A tryptophan of the target, lying against a proline in the nanobody's long CDR3 loop, is the landmark of a site that mixes aromatic surfaces with charged residues. The target is a nucleoside diphosphate hydrolase from Entomoplasmataceae, possibly one domain of the full protein. All structures here are modeled, so every effect on binding is a prediction rather than a measurement.

Target sequence: MEILDLYDCNKIKTGKTMIRGEKVPNGYYRLVVKIAIFNSRNEMLIQRINKSPSYPSIFKWFDKWDISVSGSATTGDNSWQAAQREVKEELGLIISFENQVPKMSFTWSDGFIDIYIKENFDVDLKTLTLQPEEVAEVKWASKEQVLNLISKKEFVAWKPEIIELLFKRDSKDGTLNIKK

Starting nanobody (VHH): QVQLVESGGGSVQAGGSLRLSCAASGSTSNLEIMGWFRQAPGKEREGVAALYVGSGSTYYANSVKGRFTVSLDNAKNTVYLQMNSLKPEDTALYYCAAVEKQELPIPPKNLSFYWGQGTQVTVSA

In silico complex, binder last:
Amino acid sequence: MEILDLYDCNKIKTGKTMIRGEKVPNGYYRLVVKIAIFNSRNEMLIQRINKSPSYPSIFKWFDKWDISVSGSATTGDNSWQAAQREVKEELGLIISFENQVPKMSFTWSDGFIDIYIKENFDVDLKTLTLQPEEVAEVKWASKEQVLNLISKKEFVAWKPEIIELLFKRDSKDGTLNIKK
Amino acid sequence: QVQLVESGGGSVQAGGSLRLSCAASGSTSNLEIMGWFRQAPGKEREGVAALYVGSGSTYYANSVKGRFTVSLDNAKNTVYLQMNSLKPEDTALYYCAAVEKQELPIPPKNLSFYWGQGTQVTVSA
Repeated sequence: MEILDLYDCNKIKTGKTMIRGEKVPNGYYRLVVKIAIFNSRNEMLIQRINKSPSYPSIFKWFDKWDISVSGSATTGDNSWQAAQREVKEELGLIISFENQVPKMSFTWSDGFIDIYIKENFDVDLKTLTLQPEEVAEVKWASKEQVLNLISKKEFVAWKPEIIELLFKRDSKDGTLNIKK
Repeated sequence: QVQLVESGGGSVQAGGSLRLSCAASGSTSNLEIMGWFRQAPGKEREGVAALYVGSGSTYYANSVKGRFTVSLDNAKNTVYLQMNSLKPEDTALYYCAAVEKQELPIPPKNLSFYWGQGTQVTVSA
């Protein structure tokens, strides 16, 4: 049972908490982190969501692909700490996001989503330690492959424009100006 | 906000039937999924059945397939769970749950649910 910190509308921790999976109290927000991992060939690590019966049952009826990692920030996490922890838990990978800001952030009705990107990460996927309750399998996918899976409703329903932004990241010509 | 109120629980002998009801009130127009969970003493809460409000598609845990039927009355915003051929292992506190349409691609593990208070079902041998 995981405990989440609750934030106010300005993304500041309120000191209150909630149990993950319960209704977010009105006027409060939670933090979700998402991570997109790319190899040197500009392919994204994608995961197939596990249909394990040990997870809440609504989840078990999705047989879809998603980006590399998604997870909830838990009590005591800041954003990049949550991102690091979720990558380790789901994929068994140690990737540092220490003191980094997210590449993109979104706000929705009961939360914030922070998206982190790891580039040029050439790992043999056979060496990963997948969390069996959450991740069924992984593969490298090109932008075109991800967009095709979305069009066939075999991928989580990301807006194609957001997927294109994730793949068109530029360290030199800067759609986003992120200082390191 | 949405409130969920369960009813129809009770005691029955093995092989019997019960029908649970869950009335949804409040801002219900944005609900995407309604369903049923159960929790037996000392066990984790588990999913039983779910229904997608728009498409009407239904889903069941393997342990209840062929015995339980989930249905929706849109006019009353009420979801039902018809439980037939009940077994002692079906004894649990049954919760109604609902999920709103998602604005962004949120995986199921990150969903926020509305929950009812639960209704007890007891099946004696």

Residues are numbered sequentially along each chain, not by an antibody scheme. At the start, CDR3 supplies most of the interface, including the contact between binder P105 and target W158. Each round mutates the best design so far, called the reference, and is compared with it.

Round 1 introduces N110D in CDR3, and predicted affinity for the target increases. The asparagine rests on target G71 and hydrogen bonds to S72 and, through its own backbone, to R30. Aspartate keeps these contacts and adds a hydrogen bond to target S70. A carboxylate plausibly suits this cluster of hydrogen-bond donors and nearby arginines. N110D is carried forward.

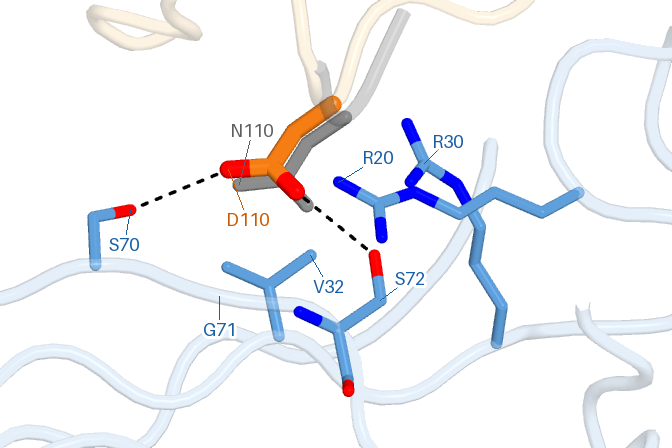
N110D near target R20, R30, S70, G71 and S72, with the old side chain in gray, the new one in orange and target residues in blue. Each close-up shows one of several predicted models, with close polar atoms joined by dashes; the text goes by what most predictions agree on, which may be fewer bonds.

With S112L in round 2, predicted binding worsens. The CDR3 serine hydrogen bonds to the backbone of target E22, whereas leucine only lies against target K23. Binder K109 also loses its bonds to target S70 and E90, and binder D110 its bond to R30, suggesting that the bulkier side chain displaces the loop. The mutation is discarded.

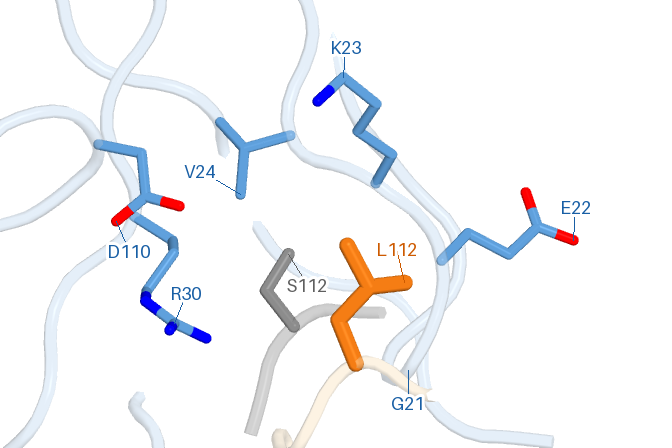
S112L beside target G21, E22, K23 and V24.

Under G54S, K109R and L111A together in round 3, the interface is expected to weaken. Position 54 in CDR2 has no stable contact with either residue. In CDR3, arginine keeps the lysine's salt bridges to target E90 and E134 but presses against the like-charged R20, while alanine gives up most of the leucine's contact with target W61. Either CDR3 change could be responsible, and none of the three is kept.

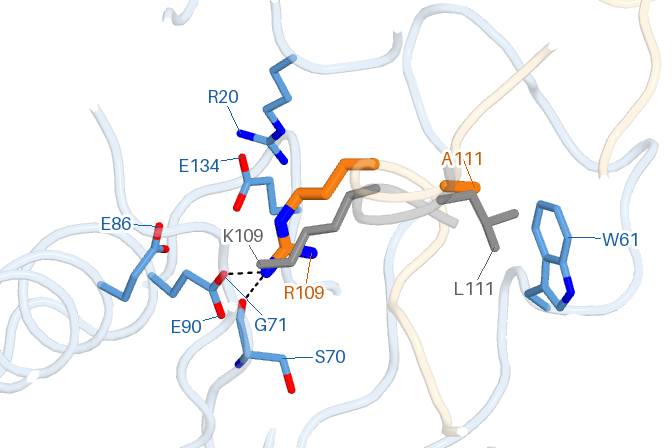
K109R and L111A with target R20, W61, E90 and E134.

For the binder carrying P107G in round 4, the modeled association is on par with the reference. This CDR3 proline only grazes target K34, I49, D66 and S70, and glycine makes no lasting contact. The proline ring therefore appears to contribute little. The reference is unchanged.

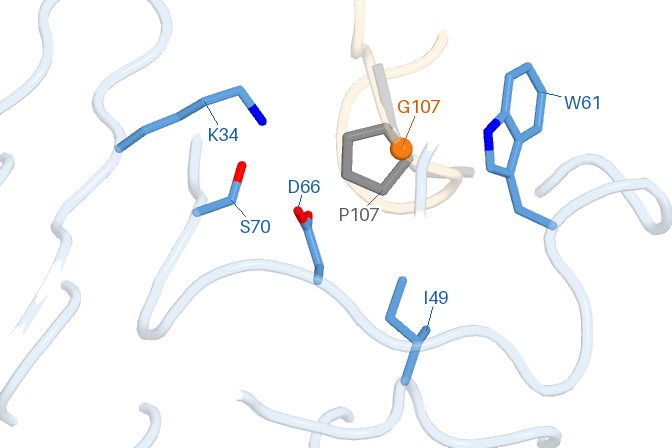
P107G near target K34, I49, D66 and S70.

Predicted affinity is maintained following Y114H in round 5. Tyrosine and histidine both lie against target K23 at the end of CDR3, so a smaller aromatic ring seems adequate alongside the lysine. The reference keeps its tyrosine.

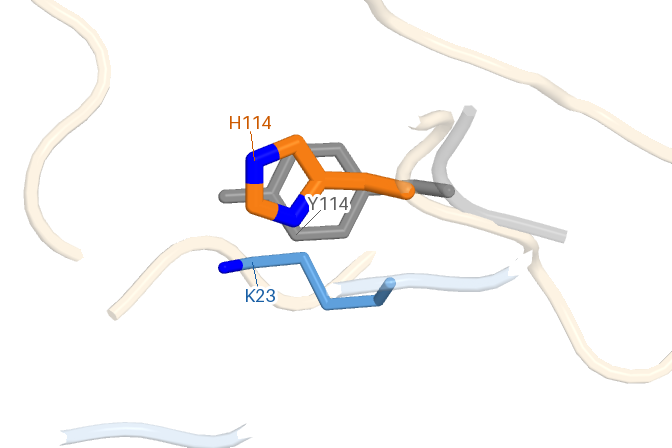
Y114H beside target K23.

Round 6 combines Y59L and P105W, and computed binding holds. In CDR2, leucine preserves the tyrosine's contacts with target I58 and K60 and adds target F59. In CDR3, tryptophan retains the backbone hydrogen bond to target K34 and the contact with W158, and trades V156 for target F106, I113 and I162. Binder L104, however, loses target F106 and W108, so the neighbors may be competing for one hydrophobic surface. Neither mutation is retained.

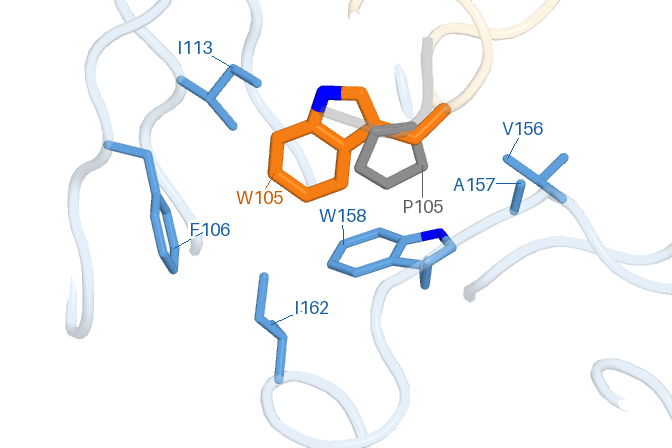
P105W among target F106, I113, V156, W158 and I162.

Under K109Y in round 7, the predicted interface becomes weaker. Tyrosine still touches target Y55 but forfeits the lysine's salt bridges to E90 and E134 and its hydrogen bond to the S70 backbone. The adjacent binder D110 also loses contacts with target G71 and S72. A neutral ring is probably a poor partner for this acidic pocket, and the lysine stays.

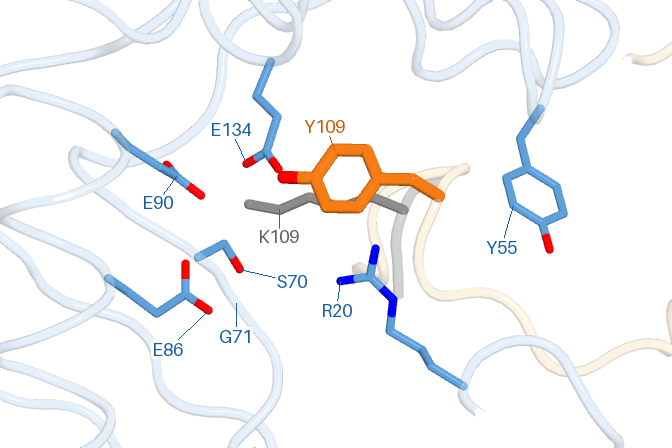
K109Y with target Y55, S70, E90 and E134.

With S112V in round 8, association is predicted to match the reference. Valine gives up the hydrogen bond to target E22 and only brushes G21, E22 and K23. As with leucine, binder K109 loses its bonds to target S70 and E90, so these losses alone cannot explain round 2. The smaller valine may crowd the loop less, since binder D110 now keeps its bond to target R30. Serine remains.

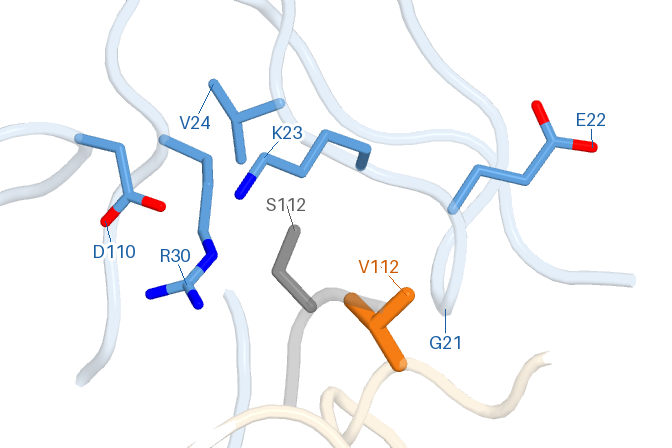
S112V beside target G21, E22 and K23.

Following P105F in round 9, modeled affinity is essentially unchanged. Phenylalanine lies on target V156 and A157, without the proline's contact with W158 or its backbone hydrogen bond to K34. Together with round 6, this suggests that the position accepts large rings without profiting from them. The proline stays.

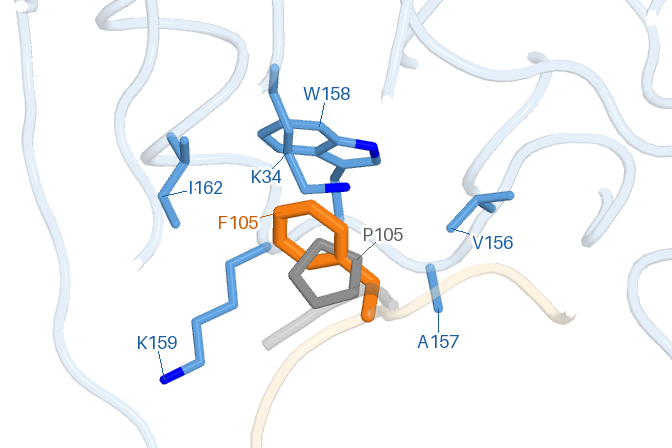
P105F near target K34, V156, A157 and W158.

Round 10 tests D110R, and predicted binding worsens sharply. The variant yields no reliable pose, so its contacts cannot be described. The aspartate is held by target R30, S70, G71 and S72, and a long, positive side chain would probably meet both crowding and repulsion there. The mutation is rejected.

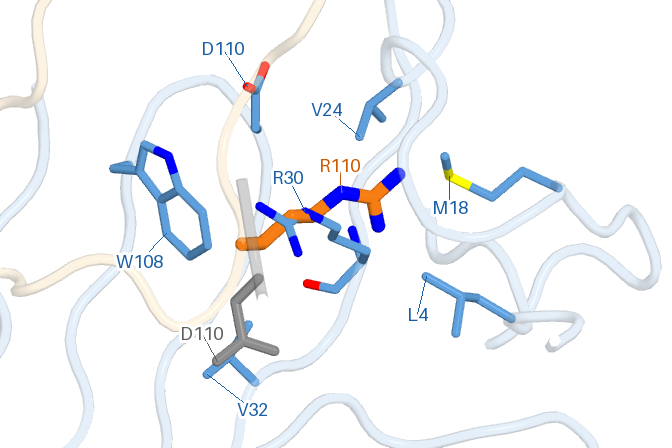
D110R laid onto the reference pose, with target M18, V24, R30 and V32.

Under K109I, S112Q and F113I in round 11, the interface is expected to become much weaker. The model cannot place this binder with confidence. The mutations remove the lysine that pairs with target E90 and E134, the serine that bonds to E22, and the phenylalanine that rests on target F59 while its backbone pairs with G21 and K23. Losing the charge fits round 7, but the effects cannot be separated, and all three are dropped.

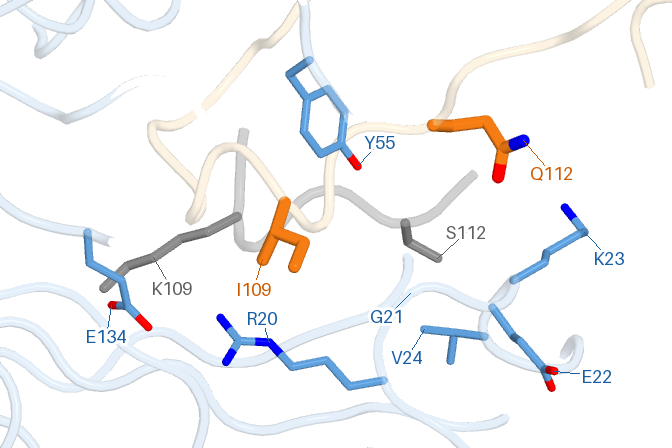
K109I and S112Q with target R20, E22, K23, Y55 and E134.

For the binder carrying E100D in round 12, computed association is level with the reference. The CDR3 glutamate forms a salt bridge with target K23, which the shorter aspartate scarcely reaches. The glutamate also sits near the target's own D110, so losing the bridge may be offset by relief of that repulsion. The reference stands.

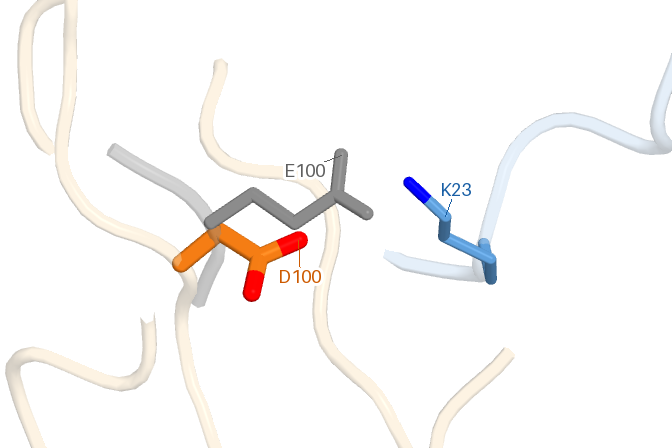
E100D beside target K23.

Following A50S, P107R and L111H in round 13, predicted affinity increases. In CDR2, serine keeps the alanine's contact with target I58 and adds a hydrogen bond to its backbone. Arginine fills space that the proline hardly used, forming salt bridges with target D66 and E90 and hydrogen bonds to Q47 and the I67 backbone. Histidine lies on target F59, whereas leucine lay on W61. The arginine's polar network is a plausible source of the gain, although no variant isolates it. All three mutations enter the reference.

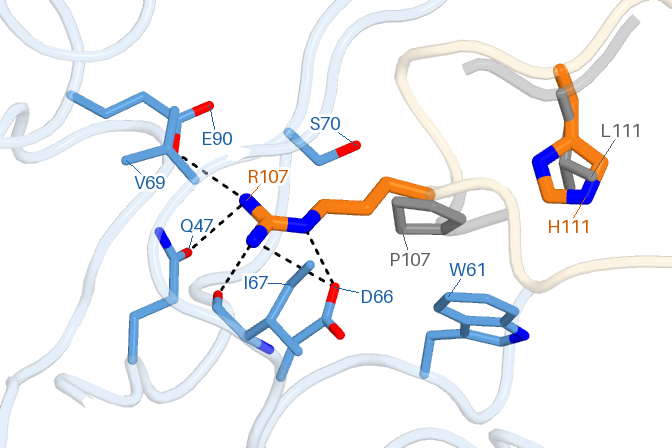
P107R and L111H with target Q47, W61, D66, I67 and E90.

With I33V in round 14, binding is predicted to hold. Both side chains at this CDR1 position touch target F59, so the extra carbon of isoleucine appears dispensable. Small gains and losses elsewhere have no evident net effect, and isoleucine is kept.

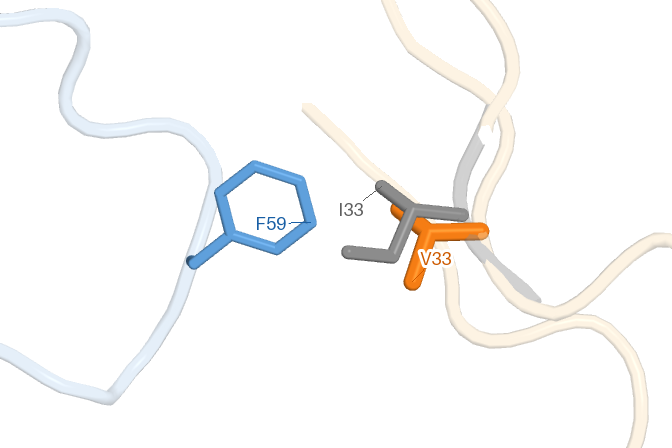
I33V against target F59.

Under L104W in round 15, the modeled interface becomes stronger. The CDR3 leucine touches target F106 and I113, and tryptophan extends this contact to W108, W158 and I162. Its broad ring probably covers the hydrophobic patch more completely. Tryptophan at binder position 105 reached much of the same surface in round 6 without a net gain, which suggests that the point of attachment matters. L104W is carried forward.

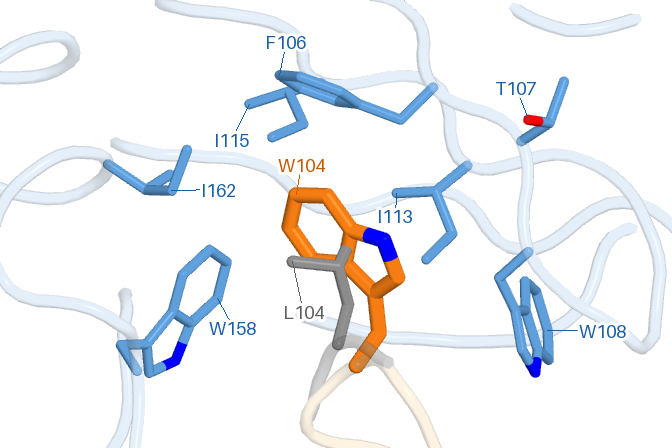
L104W among target F106, W108, I113, W158 and I162.

For the binder carrying Y114R in round 16, predicted association is disfavored relative to the reference. Arginine lies against target K23, as tyrosine did, but brings a like charge. Binder S112 and F113 also lose hydrogen bonds to the backbone of target E22 and K23. Because histidine was tolerated here, repulsion is a likelier cause than loss of the tyrosine itself. The mutation is discarded.

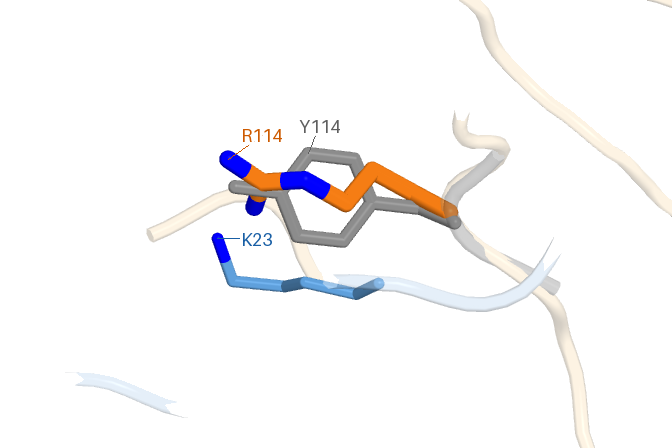
Y114R beside target K23.

Following E103D and H111L in round 17, predicted affinity rises. In CDR3, aspartate reproduces the glutamate's contact with target W108 and its hydrogen bonds to S109, while the restored leucine rests on target F59 as histidine did. Binder S112 gains a hydrogen bond to target R30, but the contacts do not clearly explain the improvement or assign it to either mutation. Both are kept.

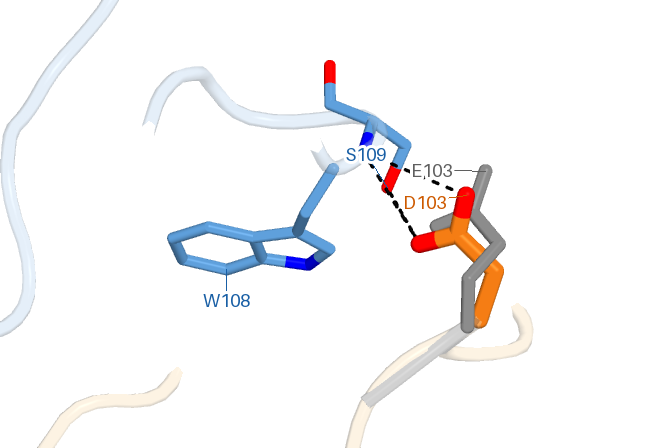
E103D with target W108 and S109.

The round 17 design is the best overall, with a confidently modeled interface and much better predicted binding than the starting nanobody. It differs from the start by A50S, E103D, L104W, P107R and N110D.

Final sequence: QVQLVESGGGSVQAGGSLRLSCAASGSTSNLEIMGWFRQAPGKEREGVASLYVGSGSTYYANSVKGRFTVSLDNAKNTVYLQMNSLKPEDTALYYCAAVEKQDWPIRPKDLSFYWGQGTQVTVSA

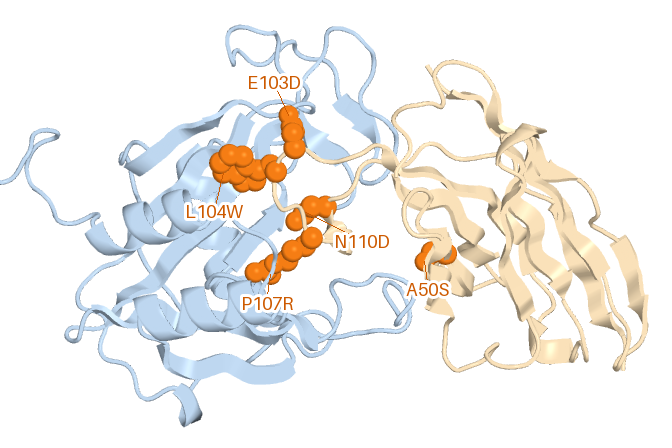
The final complex, with the target in pale blue, the binder in pale orange and side chains that differ from the start as orange spheres.

The predictions favor a CDR3 that matches each part of the site with distinct chemistry. Binder position 104 does best with a large aromatic ring across target F106, W108, I113, W158 and I162. Arginine at 107 and lysine at 109 complement the acidic pocket of target D66, E86, E90 and E134. Aspartate at 110 bonds to target S72 and, in the final model, forms a salt bridge with R20. Supporting contacts come from binder D103 at target S109, binder S50 at target I58, and binder L111 and F113 on target F59, with the F113 backbone bonded to target G21 and K23.

The models tolerate the single substitutions tested at binder positions 33, 100 and 105, but gain nothing from them. They disfavor arginine at 110 most clearly, and also argue against removing the charge at 109, enlarging 112 to leucine, or placing a positive charge at 114 beside target K23.